A binder at this site, on a xylose isomerase-like TIM barrel domain-containing protein from Burkholderiales, faced a mixed chemical problem. The surface was made mostly of loops and set positive and negative charges among aromatic rings, so any side chain that covered it also had to accommodate polar groups that would otherwise sit in water. The binder was a 116-residue nanobody. All structures and outcomes here were computed, and none was checked by experiment.

Target sequence: MSHKTPWKIGWCGPIDRAADMQAAGLDYIEVQLVPLGLEDDAAFAQAKAQVRELPLPALAMSYLFPHDFRLVGTQVDERRIRSYFDRVVEILALAKARTVVLGSGWTRNVPEGGSRARTEAQFLEALSWCADALKGGGTTLVIEPLNRKESNFINSVTEGVALAKKLSRPEVRGLADFYHMHEEDEPLSTLSRNAGWVRHIHLADTGRLNPGTGDYDYPEFMRQLKASGYDGLLSGECGFQGEPMAAMRHSLAFLRSFDL

Starting nanobody: EVQLQASGGGLVQAGGSLRLSCAASRSLLDLLPMGWYRQAPGKQRELVASIFDSGIKNYPDSVKGRFAISRDNAENTVYLQMNSLKPEDTAVYYCNTRDYDFDNFWGQGTQVTVSS

Predicted complex (target, then binder):
Amino acid sequence: MSHKTPWKIGWCGPIDRAADMQAAGLDYIEVQLVPLGLEDDAAFAQAKAQVRELPLPALAMSYLFPHDFRLVGTQVDERRIRSYFDRVVEILALAKARTVVLGSGWTRNVPEGGSRARTEAQFLEALSWCADALKGGGTTLVIEPLNRKESNFINSVTEGVALAKKLSRPEVRGLADFYHMHEEDEPLSTLSRNAGWVRHIHLADTGRLNPGTGDYDYPEFMRQLKASGYDGLLSGECGFQGEPMAAMRHSLAFLRSFDL
Amino acid sequence: EVQLQASGGGLVQAGGSLRLSCAASRSLLDLLPMGWYRQAPGKQRELVASIFDSGIKNYPDSVKGRFAISRDNAENTVYLQMNSLKPEDTAVYYCNTRDYDFDNFWGQGTQVTVSS
């Protein structure tokens, strides 16, 4: 028997795709931050104007840090990270975003020959800088685990939640990404076992295509989400089978079928 | 919107080496992992190497230790060094990337033929 839930369904993409996502019937856009170029003063001003004019709520944001940022290792630039993240916080506040996603695997990999313990300590310190900037603003930073083909640090929902618990800041929680869970053979019961600590969901299907096009176990995934009491955002983070608009409509109908 | 130009194929005797190049029309920093795939006649296209901007590299067992992928961000080029070539490595080799919208971009193939 289906359980009706208040999940909002959106999609990851560049800010200029919001009108297409609205036309597809999505509830929100998950805006990619790096393409906004927030370190440049003119681009930052333009990004603020774009957010004010969005036709669809930007309830989430992802693609957080530029590729030359490091949160761990020997090239950590605290001043640059804090200055950049302060601008991100302004964007989040304008959008009234609920979550900001920290994937950005290039920033957090254990260096060759490096210590996992030192990497963890540096990562937690960087998270504390982000949590300080987010304090009082209503946005939660969510740690995205990545499969081992892409990153060697934080490879499961359980690991990401463990770091959020260790940091013990209300501004930082975990994220579950169905694609990465699938690639790691992570049990879907991890969702209910981490109830209350997962604040954002990324979705895909076979071949990292849109939900409903493959053989991912969506019935079990949704059952575990309901069992966990999850009531937040579900974002597609994937390619499209066929035309993007039709694919988004197909996935929306598919995901809504679990609401009834 | 991303154009990939693959080159460096040719005919080589078994045990020999070749180096393939894949030049991108955009900065490699704006793209997801770069990869090399191959397709022999009548077979499915298969991954033979990939490299993320983090430096993480992936290889299937069939080429591990013989093939090495590398990238040059200044030249927007990814390389595949192929050593100890075998006749079963004969295929058309393609480079591939995705953008952050997960659209796939494929280069034109370059033929590698390994004679006994």
């Amino acid at each position: 028997m289906s359980h009706k839930t208040p999940w909002k369904i959106g999609w990851c993409g560049p800010i200029d795709r919001a009108a297409d996502m609205q036309a597809a019937g999505l509830d929100y856009i998950e805006v990619q931050l790096v393409p906004l170029g927030l370190e440049d003063d003119a681009a930052f001003a333009q990004a603020k104007a774009q957010v004010r004019e969005l036709p669809l709520p930007a309830l989430a944001m992802s693609y957080l840090f530029p590729h030359d940022f490091r949160l761990v290792g020997t090239q950590v630039d605290e001043r640059r990270i804090r200055s950049y993240f302060d601008r991100v916080v302004e964007i989040l506040a304008l959008a009234k975003a609920r979550t900001v996603v920290l994937g950005s695997g290039w920033t957090r990999n254990v260096p060759e020959g490096g210590s996992r313990a030192r990497t963890e300590a540096q990562f937690l310190e960087a998270l504390s800088w982000c949590a300080d900037a987010l304090k009082g603003g209503g946005t939660t930073l969510v740690i995205e685990p990545l499969n081992r083909k892409e990153s060697n640090f934080i490879n499961s929902v359980t690991e990401g939640v463990a770091l959020a618990k260790k940091l013990s800041r209300p501004e930082v929680r975990g994220l579950a990404d169905f694609y990465h869970m699938h690639e790691e053979d992570e049990p879907l019961s991890t969702l209910s076992r981490n109830a209350g600590w997962v604040r954002h969901i990324h979705l895909a299907d076979t071949g990292r295509l849109n939900p409903g096009t493959g053989d991912y176990d969506y019935p079990e995934f949704m059952r575990q989400l309901k069992a966990s009491g999850y009531d937040g955002l579900l974002s597609g983070e994937c390619g499209f089978q066929g035309e993007p608009m039709a694919a988004m409509r197909h996935s929306l109908a598919f995901l809504r079928s679990f609401d009834l | 919107e991303v154009q990939l130009q693959a080159s460096g194929g040719g005919l080589v005797q078994a045990g020999g080496s070749l180096r393939l190049s894949c030049a991108a029309s955009r900065s490699l920093l704006d793209l997801l992992p770069m990869g090399w795939y191959r397709q022999a006649p009548g077979k499915q296209r298969e991954l033979v190497a990939s490299i993320f901007d983090s430096g993480i590299k992936n290889y299937p067992d069939s080429v591990k230790g013989r093939f090495a992928i590398s990238r040059d961000n200044a030249e927007n080029t990814v390389y595949l060094q192929m050593n100890s070539l075998k006749p079963e490595d004969t295929a058309v080799y393609y480079c591939n990337t995705r953008d952050y919208d997960f659209d796939n971009f494929w280069g034109q193939g370059t033929q590698v033929t390994v004679s006994s």

Residues were numbered sequentially along each chain rather than by an antibody scheme. Every mutation was in the nanobody, and each candidate was built from and compared with the running best, initially the starting design.

The first candidate carried Phe52→Gln in CDR2, where the phenyl ring had rested against the target's Lys149 and Glu150. Predicted affinity fell sharply, and no reliable binding arrangement emerged. A flexible amide probably could not replace the flat surface that the ring offered to those long side chains.

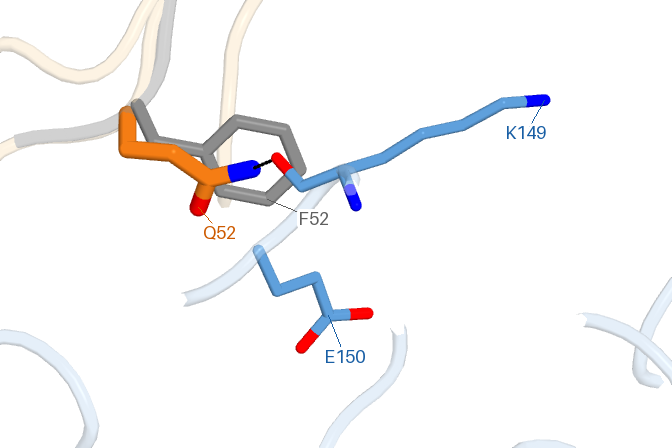
Phe52→Gln beside Lys149 and Glu150, with the old side chain in gray, the new one in orange and target residues in blue. These views use one predicted model apiece and draw its polar contacts as dashes; some don't hold up in repeat predictions, and the text doesn't count them.

Asp53→Asn altered the neighboring CDR2 residue, which had hydrogen-bonded to the target's His67 and leaned on Trp106. This candidate scored far below the running best and could not be placed with confidence. Asparagine has nearly the shape of aspartate, so the lost charge or the changed hydrogen-bonding pattern may have been responsible.

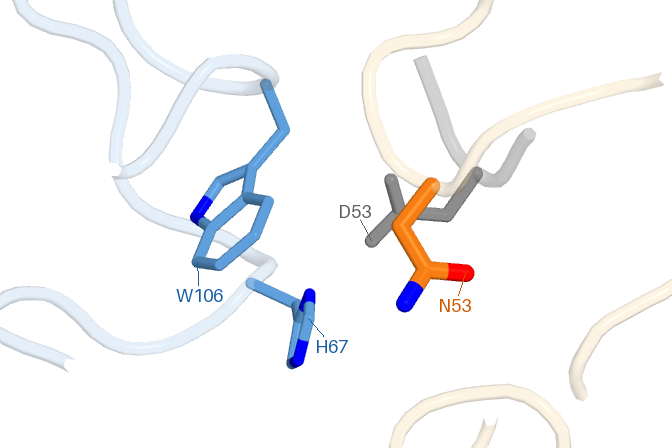
Asp53→Asn with the target's His67 and Trp106.

Phe52→Met and Asn58→Glu in CDR2 came with Tyr100→Trp and Asp101→Leu in CDR3. Phe52 and Asn58 had both lain against the target's Lys149, with Asn58 hydrogen-bonding to its backbone. Tyr100 had packed against Tyr63 and His67 and hydrogen-bonded to the latter, while Asp101 only grazed the patch around Pro14 and Arg17. The combination was predicted to be severely damaging. It gave no dependable complex, and with three established contacts altered together, no single mutation could be blamed.

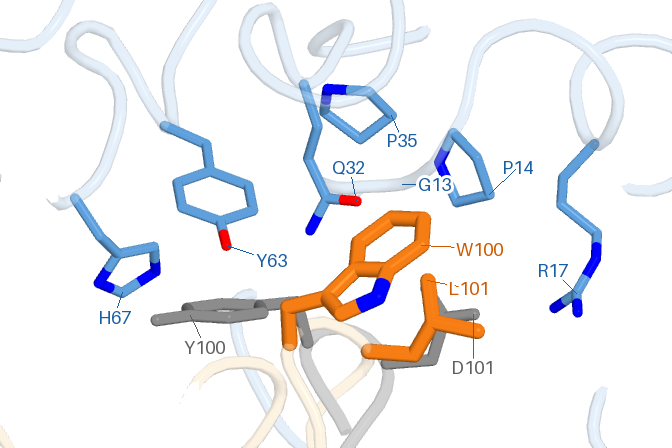
Tyr100→Trp and Asp101→Leu near the target's Pro14, Arg17, Tyr63 and His67.

Another candidate combined Leu31→Ile, Phe52→His, Tyr100→Ser and Asp101→Leu. Leu31 in CDR1 had no lasting contact and Asp101 only a faint one, whereas the two rings had met the target at Lys149 and Glu150 and at Tyr63 and His67. By the model, it was much less likely to bind, and its position on the target was unresolved. Shrinking tyrosine to serine was a plausible cause, though it was not tested alone.

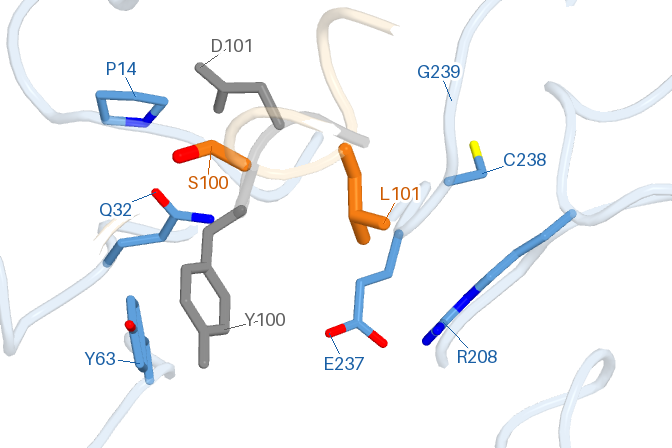
Asp101→Leu and Tyr100→Ser with target residues including Pro14, Gln32 and Tyr63.

Leu29→Asn, Phe52→Ile, Ile56→Thr and Tyr100→Arg touched all three loops. The backbone of Leu29 in CDR1 had hydrogen-bonded to the target's His67, Ile56 in CDR2 had rested on Ser151, and Phe52 and Tyr100 had made their ring contacts. The result scored below the running best. No trustworthy arrangement was found, perhaps because both rings had gone at once.

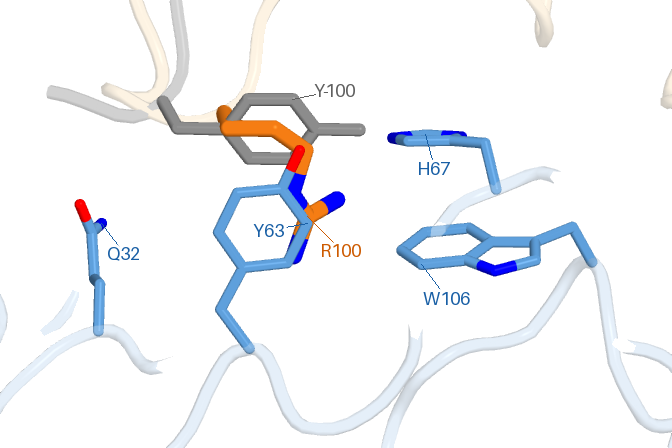
Tyr100→Arg among the target's Gln32, Tyr63, His67 and Trp106.

Tyr100→Lys, on its own, replaced the ring that had met the target's Tyr63 and His67. Predicted affinity dropped steeply, and the nanobody found no well-defined seat. A flexible, charged chain seemed a poor substitute for tyrosine against these aromatic neighbors.

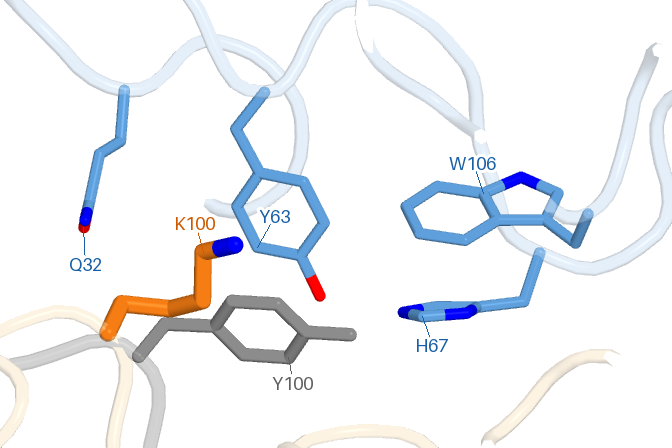
Tyr100→Lys facing the target's Gln32, Tyr63, His67 and Trp106.

Phe52→His was then paired with Asp103→Glu. Phe52 had covered the target's Lys149 and Glu150, and Asp103 in CDR3 had no regular partner. The pair was predicted to be advantageous and became the running best. His52 packed against Glu150 and hydrogen-bonded to it, Glu103 made no stable contact, and Asp53 lost its hydrogen bond to His67. Histidine may have suited the spot by keeping a flat ring while adding a polar partner for the carboxylate, although the two mutations were not separated.

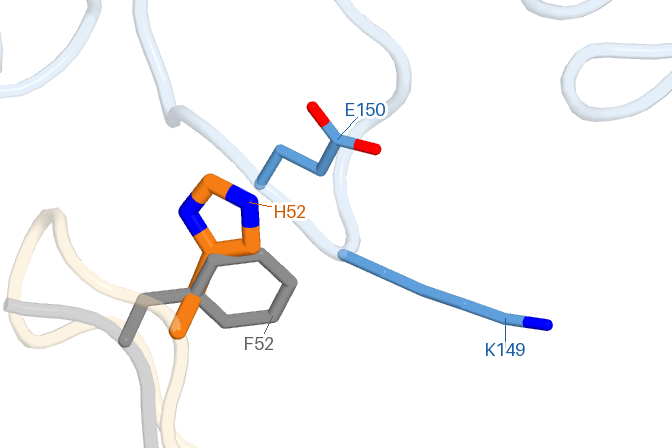
Phe52→His beside the target's Lys149 and Glu150.

On that background came Leu29→Tyr, Leu31→Phe, His52→Phe and Asp101→Leu. In the running best, Leu29 had no persistent contact, Leu31 lay against the target's His67, His52 engaged Glu150, and Asp101 formed a salt bridge with Arg17. This candidate scored above its parent and replaced it, with Glu103 retained. Tyr29 packed against His67 and hydrogen-bonded to it through the backbone, while Phe31 had no steady partner. Phe52 again covered Lys149 and Glu150, Leu101 rested on Pro14 and Arg17, and Asp53 regained its bond to His67. The added packing may have outweighed the lost salt bridge, but Leu101 had also appeared in two lower-scoring candidates and could not be credited alone.

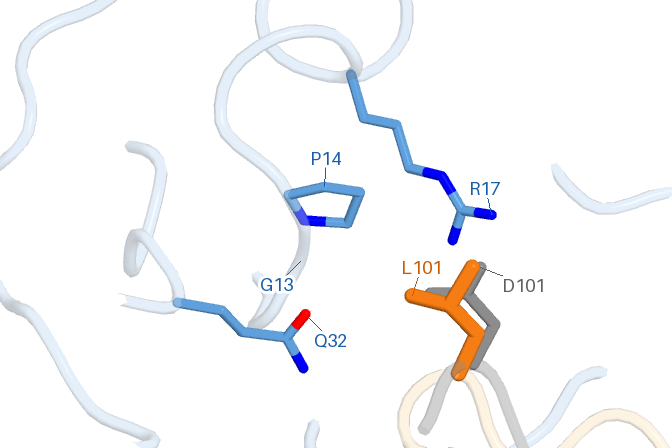
Asp101→Leu near the target's Gly13, Pro14, Arg17 and Gln32.

Asp53→Ser and Phe102→Asn changed the residue at the target's His67 and Trp106 along with a CDR3 ring that had spread across Arg208, Glu237, Cys238 and Gly239. The model rated binding far less likely and produced no credible complex. Both replacements were smaller, and either could have removed needed contact.

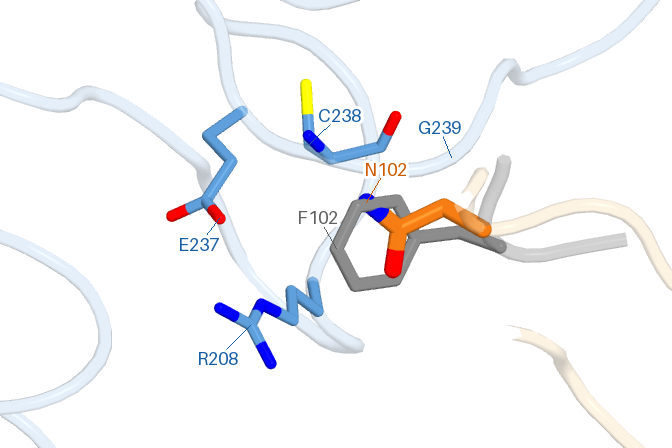
Phe102→Asn with the target's Arg208, Glu237, Cys238 and Gly239.

The same two positions, with the same prior contacts, received Asp53→Gln and Phe102→Tyr. This pairing was predicted to be highly damaging. Tyr102 preserved the ring's packing and added a hydrogen bond to the target's Arg208, but Gln53 only brushed His67 and Trp106. Given the earlier asparagine result, position 53 was the likelier cause, though a cost from the new hydroxyl could not be excluded.

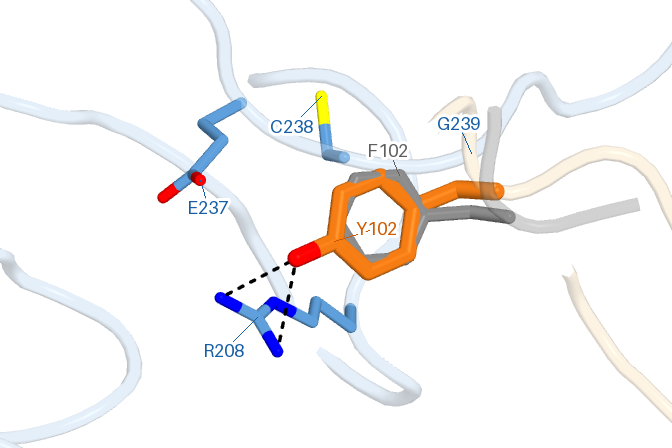
Phe102→Tyr against the target's Arg208, Glu237, Cys238 and Gly239.

Ile56→Tyr and Asn58→Arg enlarged two CDR2 residues that had contacted the target's Ser151 and Lys149, respectively. Predicted affinity fell. The nanobody shifted, and both new side chains lay against Lys149. Arg58 formed a salt bridge with Glu183 but brought its positive charge close to the lysine and lacked asparagine's backbone hydrogen bond. Ser54 and Leu101 found new contacts, while Tyr29 packing and the Asp53 bond at His67 disappeared, as did Leu101 packing on Pro14. The new interactions apparently did not repay the displacement.

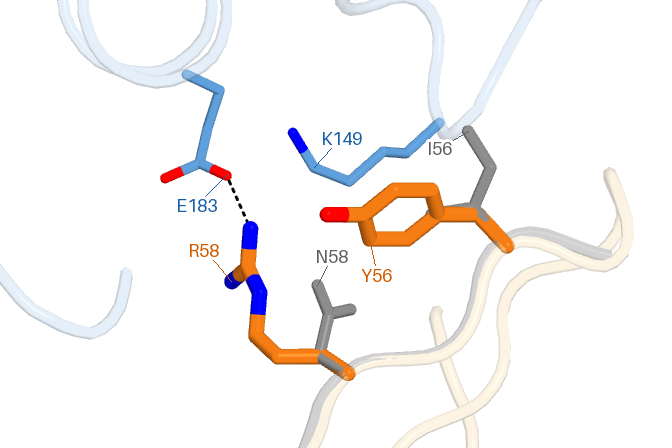
Ile56→Tyr and Asn58→Arg near the target's Lys149 and Glu183, with the old binder overlaid on the new pose.

Asp53→Gly, Ser54→Pro and Ile56→Met in CDR2 were combined with Tyr100→Ile. Asp53 had touched the target's His67 and Trp106, Ser54 had touched Trp106, and Ile56 had touched Ser151. Tyr100 had packed against Tyr63, its backbone bonded to Gln32. The candidate scored below the running best. Gly53 lost contact, Pro54 stayed on Trp106, and Met56 reached Asn109 and Glu150 through Asn152. Ile100 kept the backbone bond and packed against Gln32 and Tyr63, while the backbone bond of Tyr29 moved from His67 to Tyr63. Losing the aspartate or the ring may have offset methionine's wider reach.

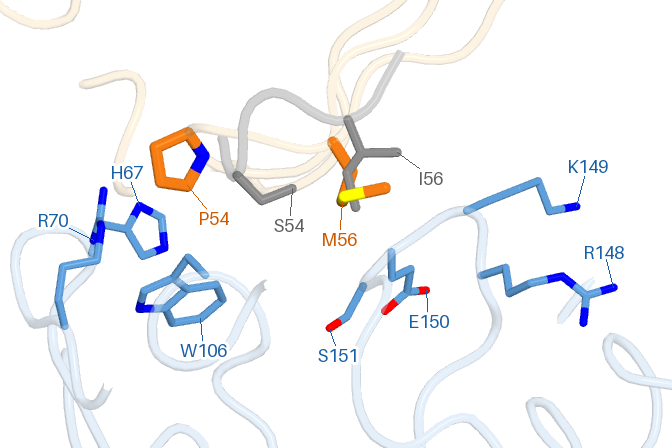
Ile56→Met and Ser54→Pro with target residues including Trp106, Lys149, Glu150 and Ser151.

Ile56→Ser alone trimmed the side chain that had rested on the target's Ser151. It was predicted to be damaging. Ser56 contacted Lys149 instead, and Ser54 and Leu101 gained contacts, but Asn58 lost its bond to the Lys149 backbone and both Tyr29 and Asp53 lost interactions with His67. Much the same had happened with tyrosine at 56, suggesting that isoleucine's size and shape helped keep the loop in register.

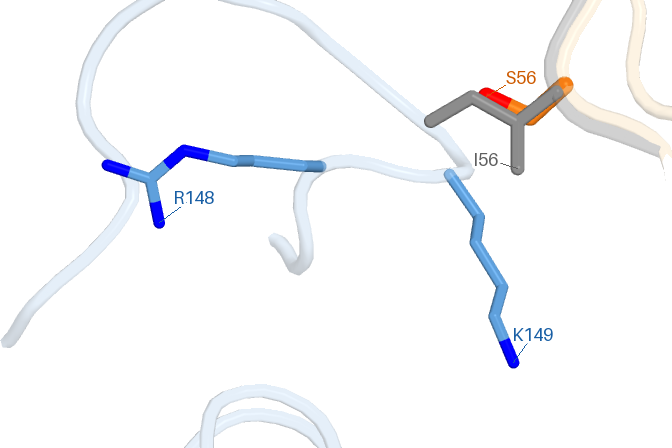
Ile56→Ser near the target's Arg148 and Lys149, with the old binder overlaid on the new pose.

Asn58→Asp changed the amide that had packed against the target's Lys149 and hydrogen-bonded to its backbone. Binding became much less likely, by the model. Asp58 held no steady contact despite the lysine's opposite charge, although Ile56 picked up Lys149 and Arg98 in CDR3 bonded to the backbone of Gly207. Asparagine probably donated a hydrogen bond to a backbone carbonyl, which a carboxylate cannot do.

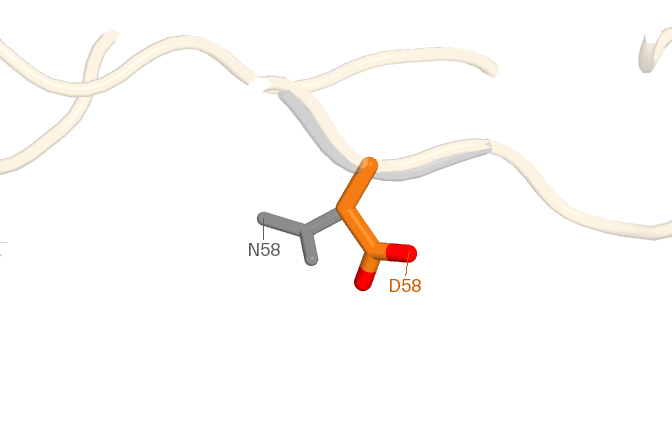
Asn58→Asp, with the old binder overlaid on the new pose and no target residue close enough to draw.

Tyr29→Ile, Asp53→Ser, Asn58→Arg and Phe102→Gln were made together. Tyr29 and Asp53 had shared the target's His67, Asn58 had held Lys149, and Phe102 had covered the patch around Cys238. Predicted affinity fell a long way, leaving no convincing arrangement. Disturbing all three regions probably left too little to orient the nanobody.

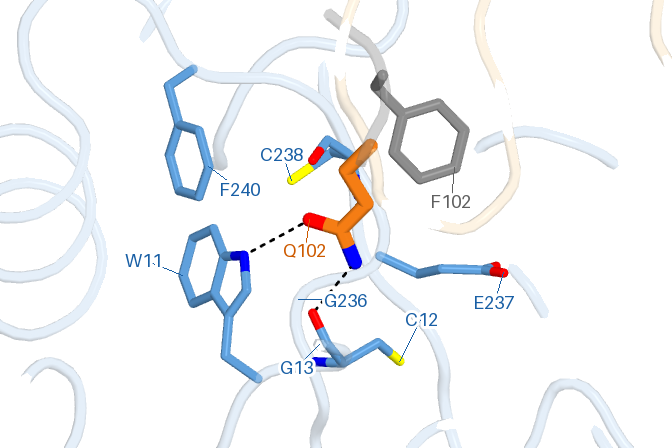
Phe102→Gln near target residues including Trp11, Glu237, Cys238 and Phe240.

Asn58→Ser was paired with Glu103→His. Asn58 had bonded to the backbone of the target's Lys149, and Glu103 had only skimmed Arg17. This candidate scored far below the running best. His103 remained marginal, Ser58 lost contact, and Ile56 again met Lys149. Serine may have been too short to reach the backbone, consistent with a need for asparagine's particular geometry.

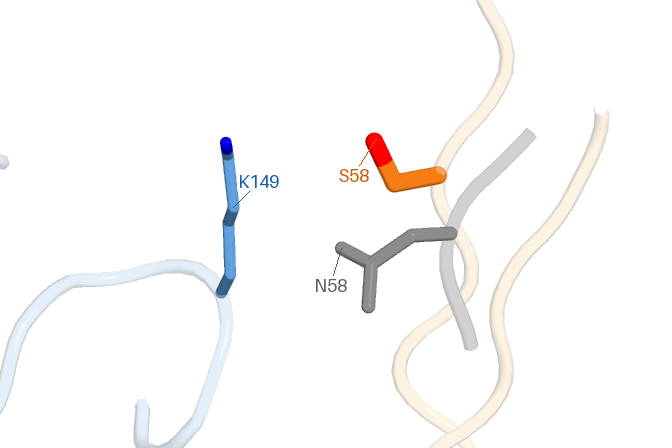
Asn58→Ser beside the target's Lys149.

Pro33→Val changed a CDR1 residue that had no sustained contact with the target. Predicted affinity rose greatly, and the candidate became the running best. Val33 made no steady contact either. Elsewhere, the backbone of Ser54 gained a hydrogen bond to the target's Asn109, and Asp53 lost its bond to His67. These contacts did not explain so large a gain, though removing proline's backbone constraint may have let the neighboring loops settle differently.

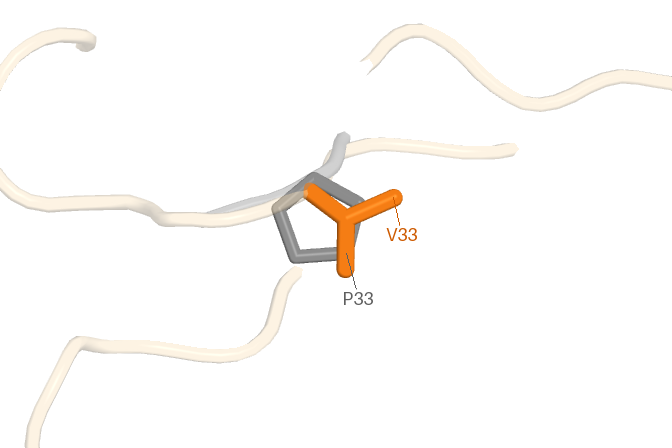
Pro33→Val, with no target residue close enough to draw.

That candidate was the overall best. It carried Leu29→Tyr, Leu31→Phe, Pro33→Val, Asp101→Leu and Asp103→Glu, scored far above the start, and had a confidently predicted interface.

Final nanobody: EVQLQASGGGLVQAGGSLRLSCAASRSLYDFLVMGWYRQAPGKQRELVASIFDSGIKNYPDSVKGRFAISRDNAENTVYLQMNSLKPEDTAVYYCNTRDYLFENFWGQGTQVTVSS

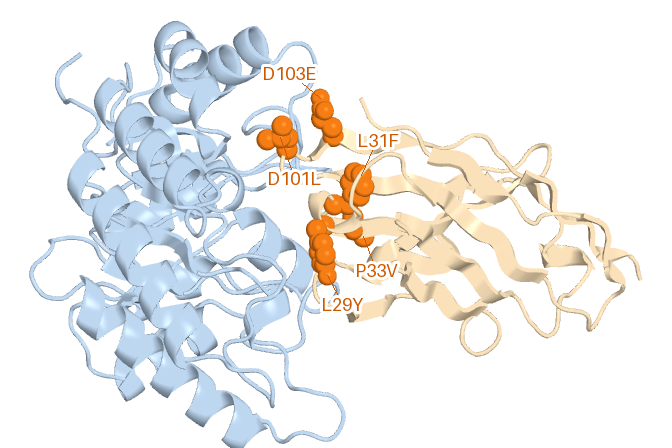
The final complex, with the target in pale blue, the binder in pale orange and side chains that differ from the start as orange spheres.

For this target, the predictions favored a closely fitted CDR2. It needed a flat ring at 52 against the target's Glu150, isoleucine at 56 along Glu150 to Asn152, and asparagine at 58 to reach the Lys149 backbone. Ser54 added hydrogen bonds to Asn109 and the Glu150 backbone. Aspartate at 53, against Trp106, was preferred in every comparison, although its bond to His67 was dispensable.

In the other loops, the predictions favored Tyr100 against the target's Tyr63 and His67, and valine over proline at 33, which made no steady contact. Tyr29 on His67, Leu101 on Pro14 and Phe102 across Arg208, Glu237 and Cys238 completed the best design's packing, though none was tested alone. The model argued against flexible replacements for the rings at 52 and 100, neutralizing Asp53, shrinking Ile56, and putting a charge at 58 in place of the amide that met the target's backbone.